Reading the interface between a minibinder and an armadillo repeat protein

The starting design is a helical minibinder of 81 residues that lays its first two helices against an armadillo repeat-containing protein from flowering plants (Mesangiospermae). Every structure and binding effect described here is a computational prediction, with no experimental measurement behind it.

Target, possibly one domain of the full protein: MDNRIVMANLATNPEGRKAIGQEGGIPVLVEVVELGSARRKENAAAALLQLCTNSSRLCHMVLQEGAVPPLVALSQSGTQRAKEKAQTLLSYFRNQRHGNAGRA

Starting binder: MDKEDVQAILQLVATYLKSDHGEIMEELGFAIKRFFKEMSNKELDIFIKYLEEAAKDENEYIAANARDLLEVARAVKAANN

Modelled complex:
């Protein structure tokens, strides 16, 4: 219940996204994965995956932005393509958390 | 930005330009605009050169998308000065 109220407020107030003091490309994409329509979630997840596969630094920033919970939800309830993107991203984050010292 | 970051964002721009279902991915374009605001003018020049070539593409969707982003990149560069 509380999560739905927070998400509804963010979705109906464009200023709310910027009010948390986060400006940049990655925060926008993470918010779309959380709050967007099914098609927009799929597109945002694909974009995040592209960034992560091409830059480990940007991948770390995606993780720090709090992308894991909305990606877990997307991996369970999204379109088939969105599920695939979310699962791949989550495995990248697992590698960062479990074996990041060697990152090979 | 690191070289890897610039390259990753360039690949994202390439994906945006190739959107072929007639639907503008508004959130992706918005994210790219935010990335441009994080760049130095030297980094922006890389994207401007790329987008100038893409604006000549025979595919009208690619060329139109490139012109949209080119306008944004040039405006950000001008604002930096």
């Amino acid at each position: 219940m509380d999560n739905r109220i927070v998400m509804a407020n963010l979705a109906t107030n464009p200023e709310g996204r910027k009010a948390i003091g986060q400006e940049g490309g990655i925060p926008v994409l993470v918010e779309v994965v959380e709050l967007g329509s099914a098609r927009r979630k799929e597109n945002a997840a694909a974009a995040l995956l592209q960034l992560c596969t091409n830059s480990s630094r940007l991948c770390h920033m995606v993780l720090q932005e709090g992308a894991v919970p909305p990606l877990v939800a997307l991996s369970q309830s999204g379109t088939q393509r969105a599920k695939e993107k979310a699962q791949t991203l989550l495995s990248y984050f697992r590698n960062q958390r479990h074996g990041n010292a060697g990152r090979a | 930005m690191d070289k890897e970051d610039v390259q990753a964002i360039l690949q994202l721009v390439a994906t945006y330009l190739k959107s072929d279902h007639g639907e503008i991915m508004e959130e992706l374009g918005f994210a790219i605009k935010r990335f441009f605001k994080e760049m130095s003018n030297k980094e922006l020049d890389i994207f401007i050169k790329y987008l100038e070539e893409a604006a000549k593409d025979e595919n009208e969707y690619i060329a139109a998308n490139a012109r949209d982003l080119l306008e944004v990149a040039r405006a950000v560069k001008a604002a930096n000065n």

On binder helix 1, D5 forms a salt bridge with target R57, Q11 and T15 hydrogen-bond to target Q50, and L12 rests against target A47 and L51. On helix 2, E27 pairs with target R40, while A31 and F35 cover a nonpolar patch around target G25.

Each variant is built on the current lead, the best design so far. Residues belong to the binder unless marked as the target's.

Problem: E4 touches target S55, and F35 lies against target G25, I26 and L51. What do E4->K and F35->S do together?

Solution: Predicted affinity decreases sharply, and no reliable pose emerges. Serine probably leaves the nonpolar patch uncovered, and lysine may be repelled by target R57, but their effects cannot be separated.

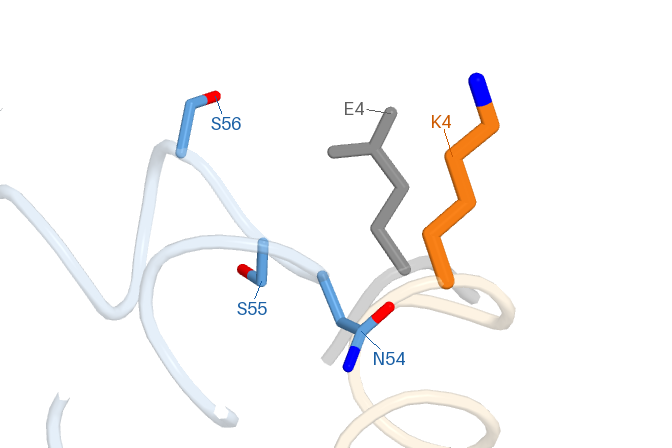
E4->K is overlaid on the earlier pose near target N54 and S55, with the old side chain gray, the new one orange and target residues blue. These views use one predicted model apiece and draw its polar contacts as dashes; the text counts only contacts that most of the models share.

Problem: A31 sits against target G25 and L29. How does A31->N fare?

Solution: The calculation disfavors it and cannot place the binder with confidence. Asparagine is larger and more polar, which likely suits this close nonpolar contact poorly.

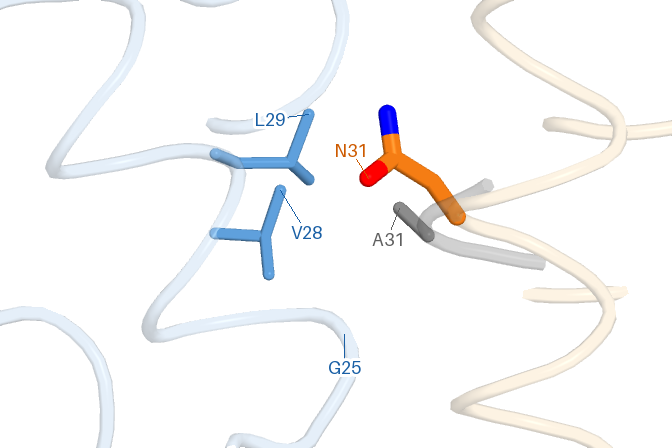
A31->N is shown beside target G25, V28 and L29.

Problem: D5 pairs with target R57, hydrogen-bonds to target S55 and touches target L58. What follows from D5->Y?

Solution: Predicted affinity decreases, and the pose becomes uncertain. A neutral tyrosine cannot keep the salt bridge, a plausible cause.

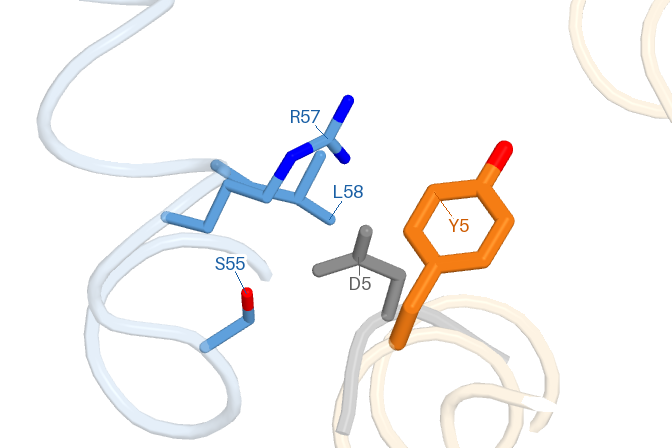
D5->Y is overlaid on the earlier pose near target S55, R57 and L58.

Problem: A8, on helix 1, touches target N54. What does A8->Y do?

Solution: This variant is disfavored by the calculation and has no dependable pose. The ring probably needs more room than the site offers.

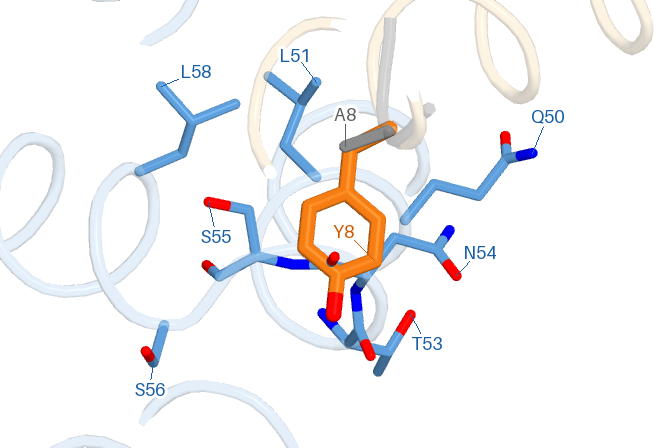
A8->Y is overlaid on the earlier pose near target L51, N54 and L58.

Problem: A8->D changes the same contact with target N54, while R34->K alters a helix 2 residue touching target G24 and V28. How does the pair fare?

Solution: Predicted affinity decreases steeply, leaving the binder's placement unresolved. Burying a charge at position 8 may be costly, though lysine could contribute too.

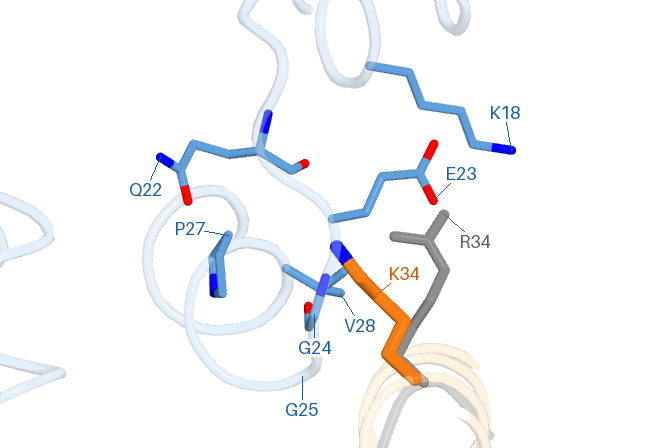
R34->K is overlaid on the earlier pose near target G24 and V28.

Problem: I24, early in helix 2, has no consistent contact with the target. What comes of I24->G?

Solution: Predicted affinity increases, making this variant the current lead. G24 grazes target R40 and N43, and A31 gains contact with target V28. Removing the side chain may let the helix settle closer.

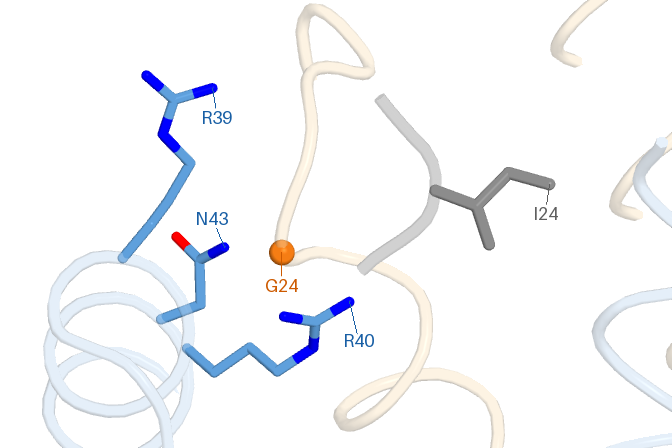
I24->G is shown near target R40 and N43, with the old binder overlaid on the new pose.

Problem: A31 now touches target V28 and L29, while V72, on helix 4, makes no lasting target contact. What do A31->L and V72->I do?

Solution: The pair is disfavored by the calculation. L31 touches target G25 and L29, but the pose shifts, and F35 trades target G25 and I26 for target L58. Leucine's bulk may displace the helix, although its effect is not isolated.

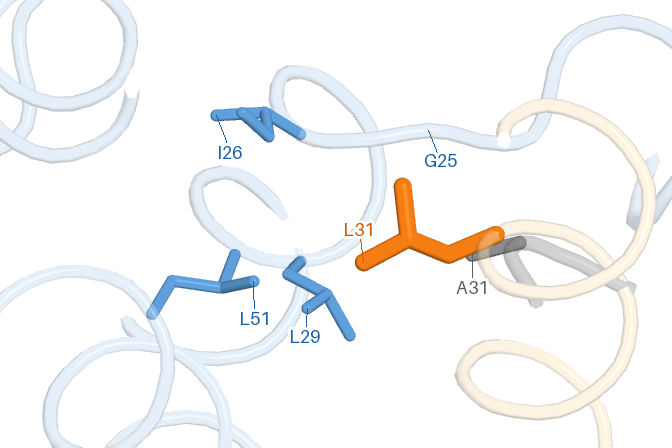
A31->L is shown near target G25 and L29, with the old binder overlaid on the new pose.

Problem: E4 touches target S55, and A31 meets target V28 and L29. What about E4->N with A31->I?

Solution: Predicted affinity decreases greatly. I31 reaches target G25, V28 and L29, but N4 only brushes target N54 and S55. D5 and E23 lose their packing against target R57 and R39, respectively. Crowding at position 31, a weaker contact at position 4, or both may be responsible.

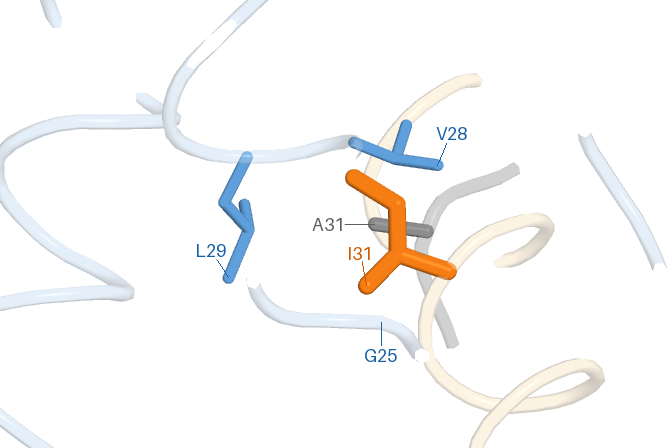
A31->I is shown beside target G25, V28 and L29.

Problem: M25, on helix 2, leans on target N43. What does M25->L change?

Solution: Predicted affinity is essentially unchanged, so the current lead keeps methionine. Leucine hardly reaches target N43, suggesting that this particular contact contributes little.

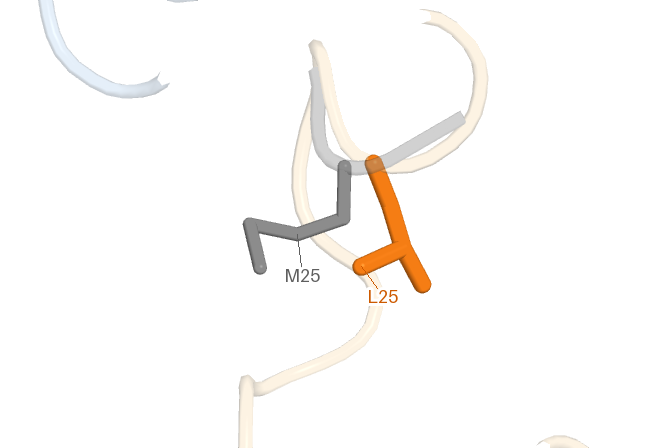
M25->L is shown with the old binder overlaid on the new pose and no target residue near enough to draw.

Problem: E23, on helix 2, touches target R39. How does the shortening substitution E23->D fare?

Solution: The calculation shows no clear preference, and E23 stays. D23 still touches target R39 and adds a backbone hydrogen bond to target N43. Either acidic residue seems adequate, and the extra bond brings no evident gain.

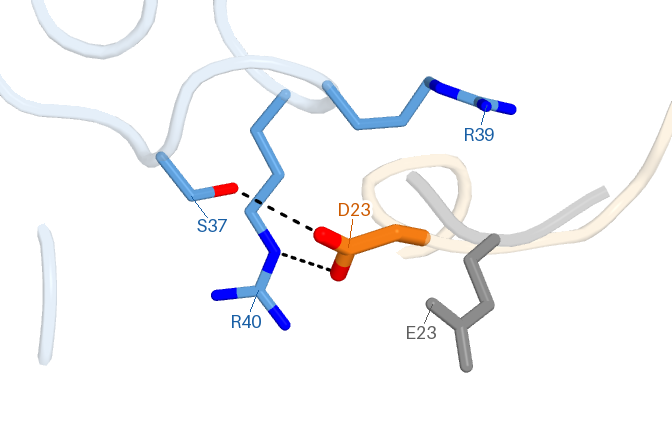
E23->D is shown beside target S37, R39 and R40.

Problem: Q11 makes a backbone hydrogen bond to target Q50, and F30, on helix 2, touches target N13 and V28. What follows from Q11->Y with F30->N?

Solution: Predicted affinity decreases. Y11 keeps the bond and adds contact with target N54, while N30 loses hold of the target. The missing aromatic packing is a plausible cause, though tyrosine may share the blame.

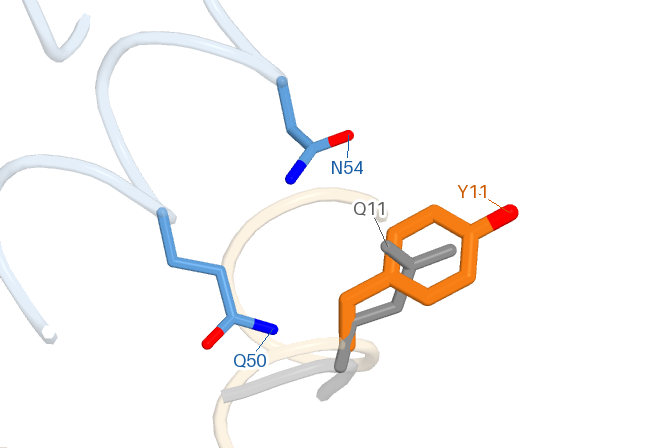
Q11->Y is shown beside target Q50 and N54.

Problem: In the current lead, A8 touches target L51 and N54, and M25 touches target N43. What do A8->T and M25->S do?

Solution: The calculation strongly disfavors them. T8 contacts target L51, N54, S55 and L58 and hydrogen-bonds to the backbone of target N54, while S25 makes no stable contact. Threonine may crowd its site, and both new residues tend to support helices less well than the old ones.

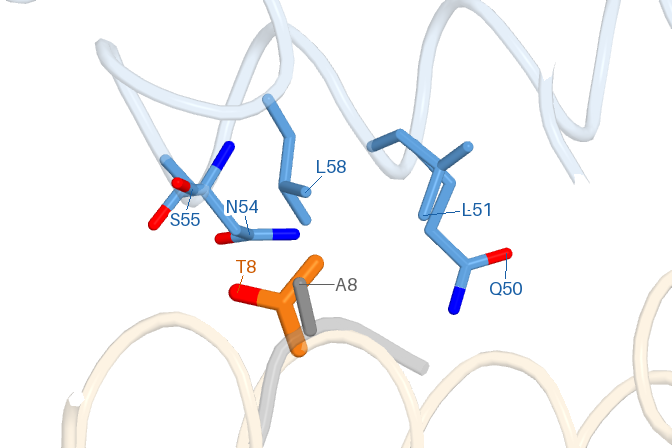
A8->T is shown among target L51, N54, S55 and L58.

Problem: E27, on helix 2, touches target V32 and forms a salt bridge with target R40. What happens with E27->P?

Solution: It is favored by the calculation and joins G24 in the current lead. P27 touches both target residues without the salt bridge. L28 gains contact with target N43, and E38 hydrogen-bonds to the backbone of target G25. Proline often disrupts helices, but near this helix's start its compact ring may fix a useful shape.

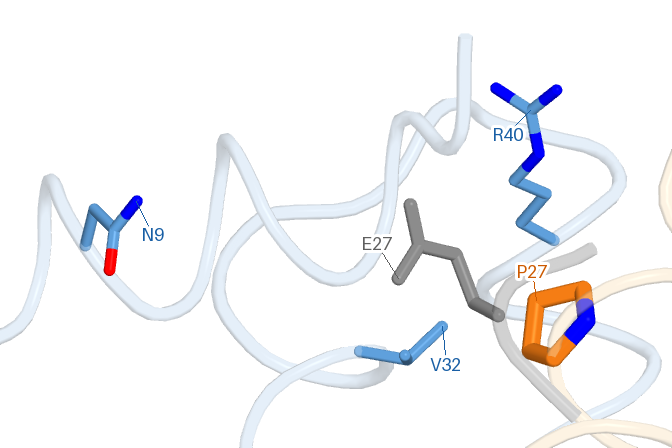
E27->P is shown beside target V32 and R40.

Problem: H21, in a loop, has no regular target contact, while R34 touches target Q22 and G24 and hydrogen-bonds to the former's backbone. What do H21->D and R34->L do?

Solution: Predicted affinity increases, and both are carried forward. D21 forms a salt bridge with target R39 and a hydrogen bond to target N43, while L34 lies against target G24 and V28. E23 gains a backbone hydrogen bond to target R40, though L28, A31 and E38 lose some packing. The charge pairing, the nonpolar contact, or both could explain the gain.

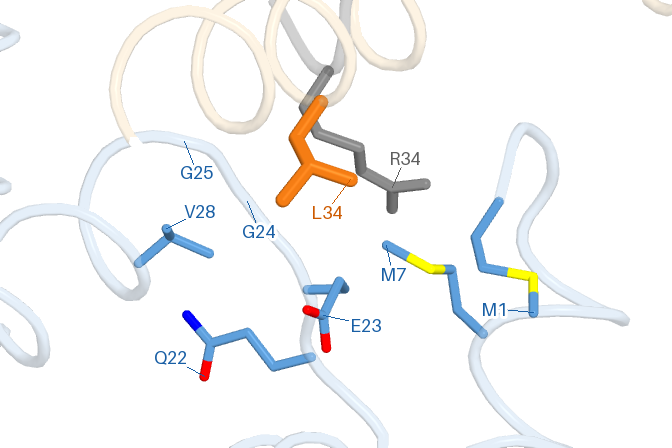
R34->L is shown beside target Q22, G24 and V28.

Problem: A8 still rests against target N54. How does A8->F fare in this background?

Solution: Predicted affinity decreases sharply, with no trustworthy pose. Every variant with a larger residue here loses ground, which points to limited space.

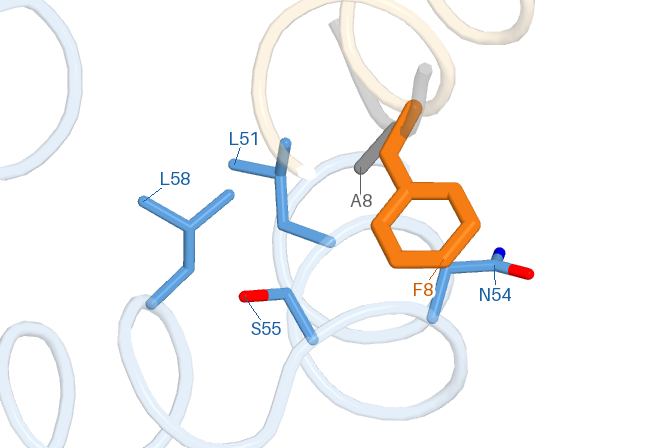
A8->F is shown among target L51, N54, S55 and L58.

Problem: D2, in the opening loop, forms a salt bridge with target R57, and L28, on helix 2, touches target A47. What comes of D2->T with L28->V?

Solution: The calculation favors the pair, which enters the current lead. T2 only skims target R57, while V28 touches both target N43 and A47. Valine may fit more neatly, and D5 still pairs with target R57, but neither substitution is tested alone.

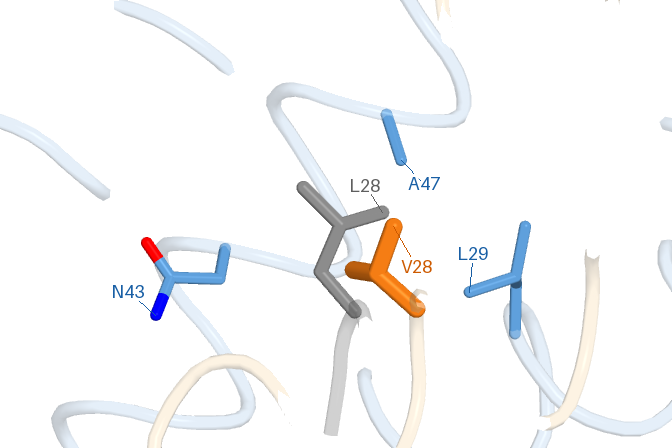
L28->V is shown beside target L29, N43 and A47.

This last variant is the best overall, with predicted affinity far above that of the start. It carries D2->T, H21->D, I24->G, E27->P, L28->V and R34->L.

Final binder: MTKEDVQAILQLVATYLKSDDGEGMEPVGFAIKLFFKEMSNKELDIFIKYLEEAAKDENEYIAANARDLLEVARAVKAANN

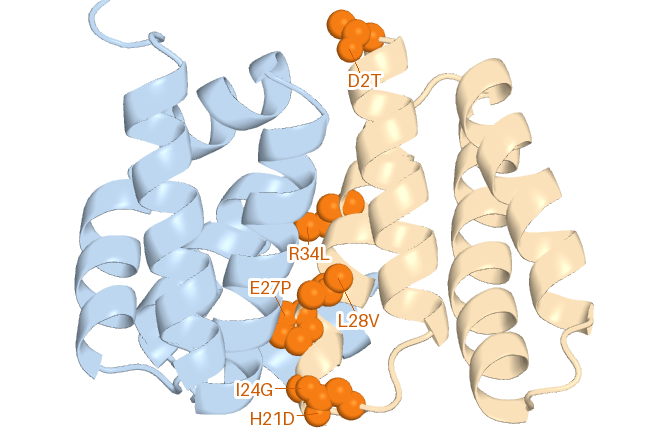
The final complex is shown with the target pale blue, the binder pale orange and side chains that differ from the start as orange spheres.

Against this target, the predictions favor a nonpolar center flanked by polar contacts. Binder L12, V28, F30, L34 and F35 cover the surface formed by target G25, I26, V28, A47 and L51. Acidic side chains at binder positions 5, 21 and 26 meet target R57, R39 and R40, respectively, while Q11 and T15 hydrogen-bond to target Q50.

The predictions also favor compact residues where the proteins approach closely: alanine at 8 and 31, glycine at 24 and proline at 27. They tolerate aspartate at 23 and leucine at 25. They argue against enlarging positions 8 or 31, replacing D5 with tyrosine and, judging only from paired substitutions, exchanging F30 or F35 for small polar residues.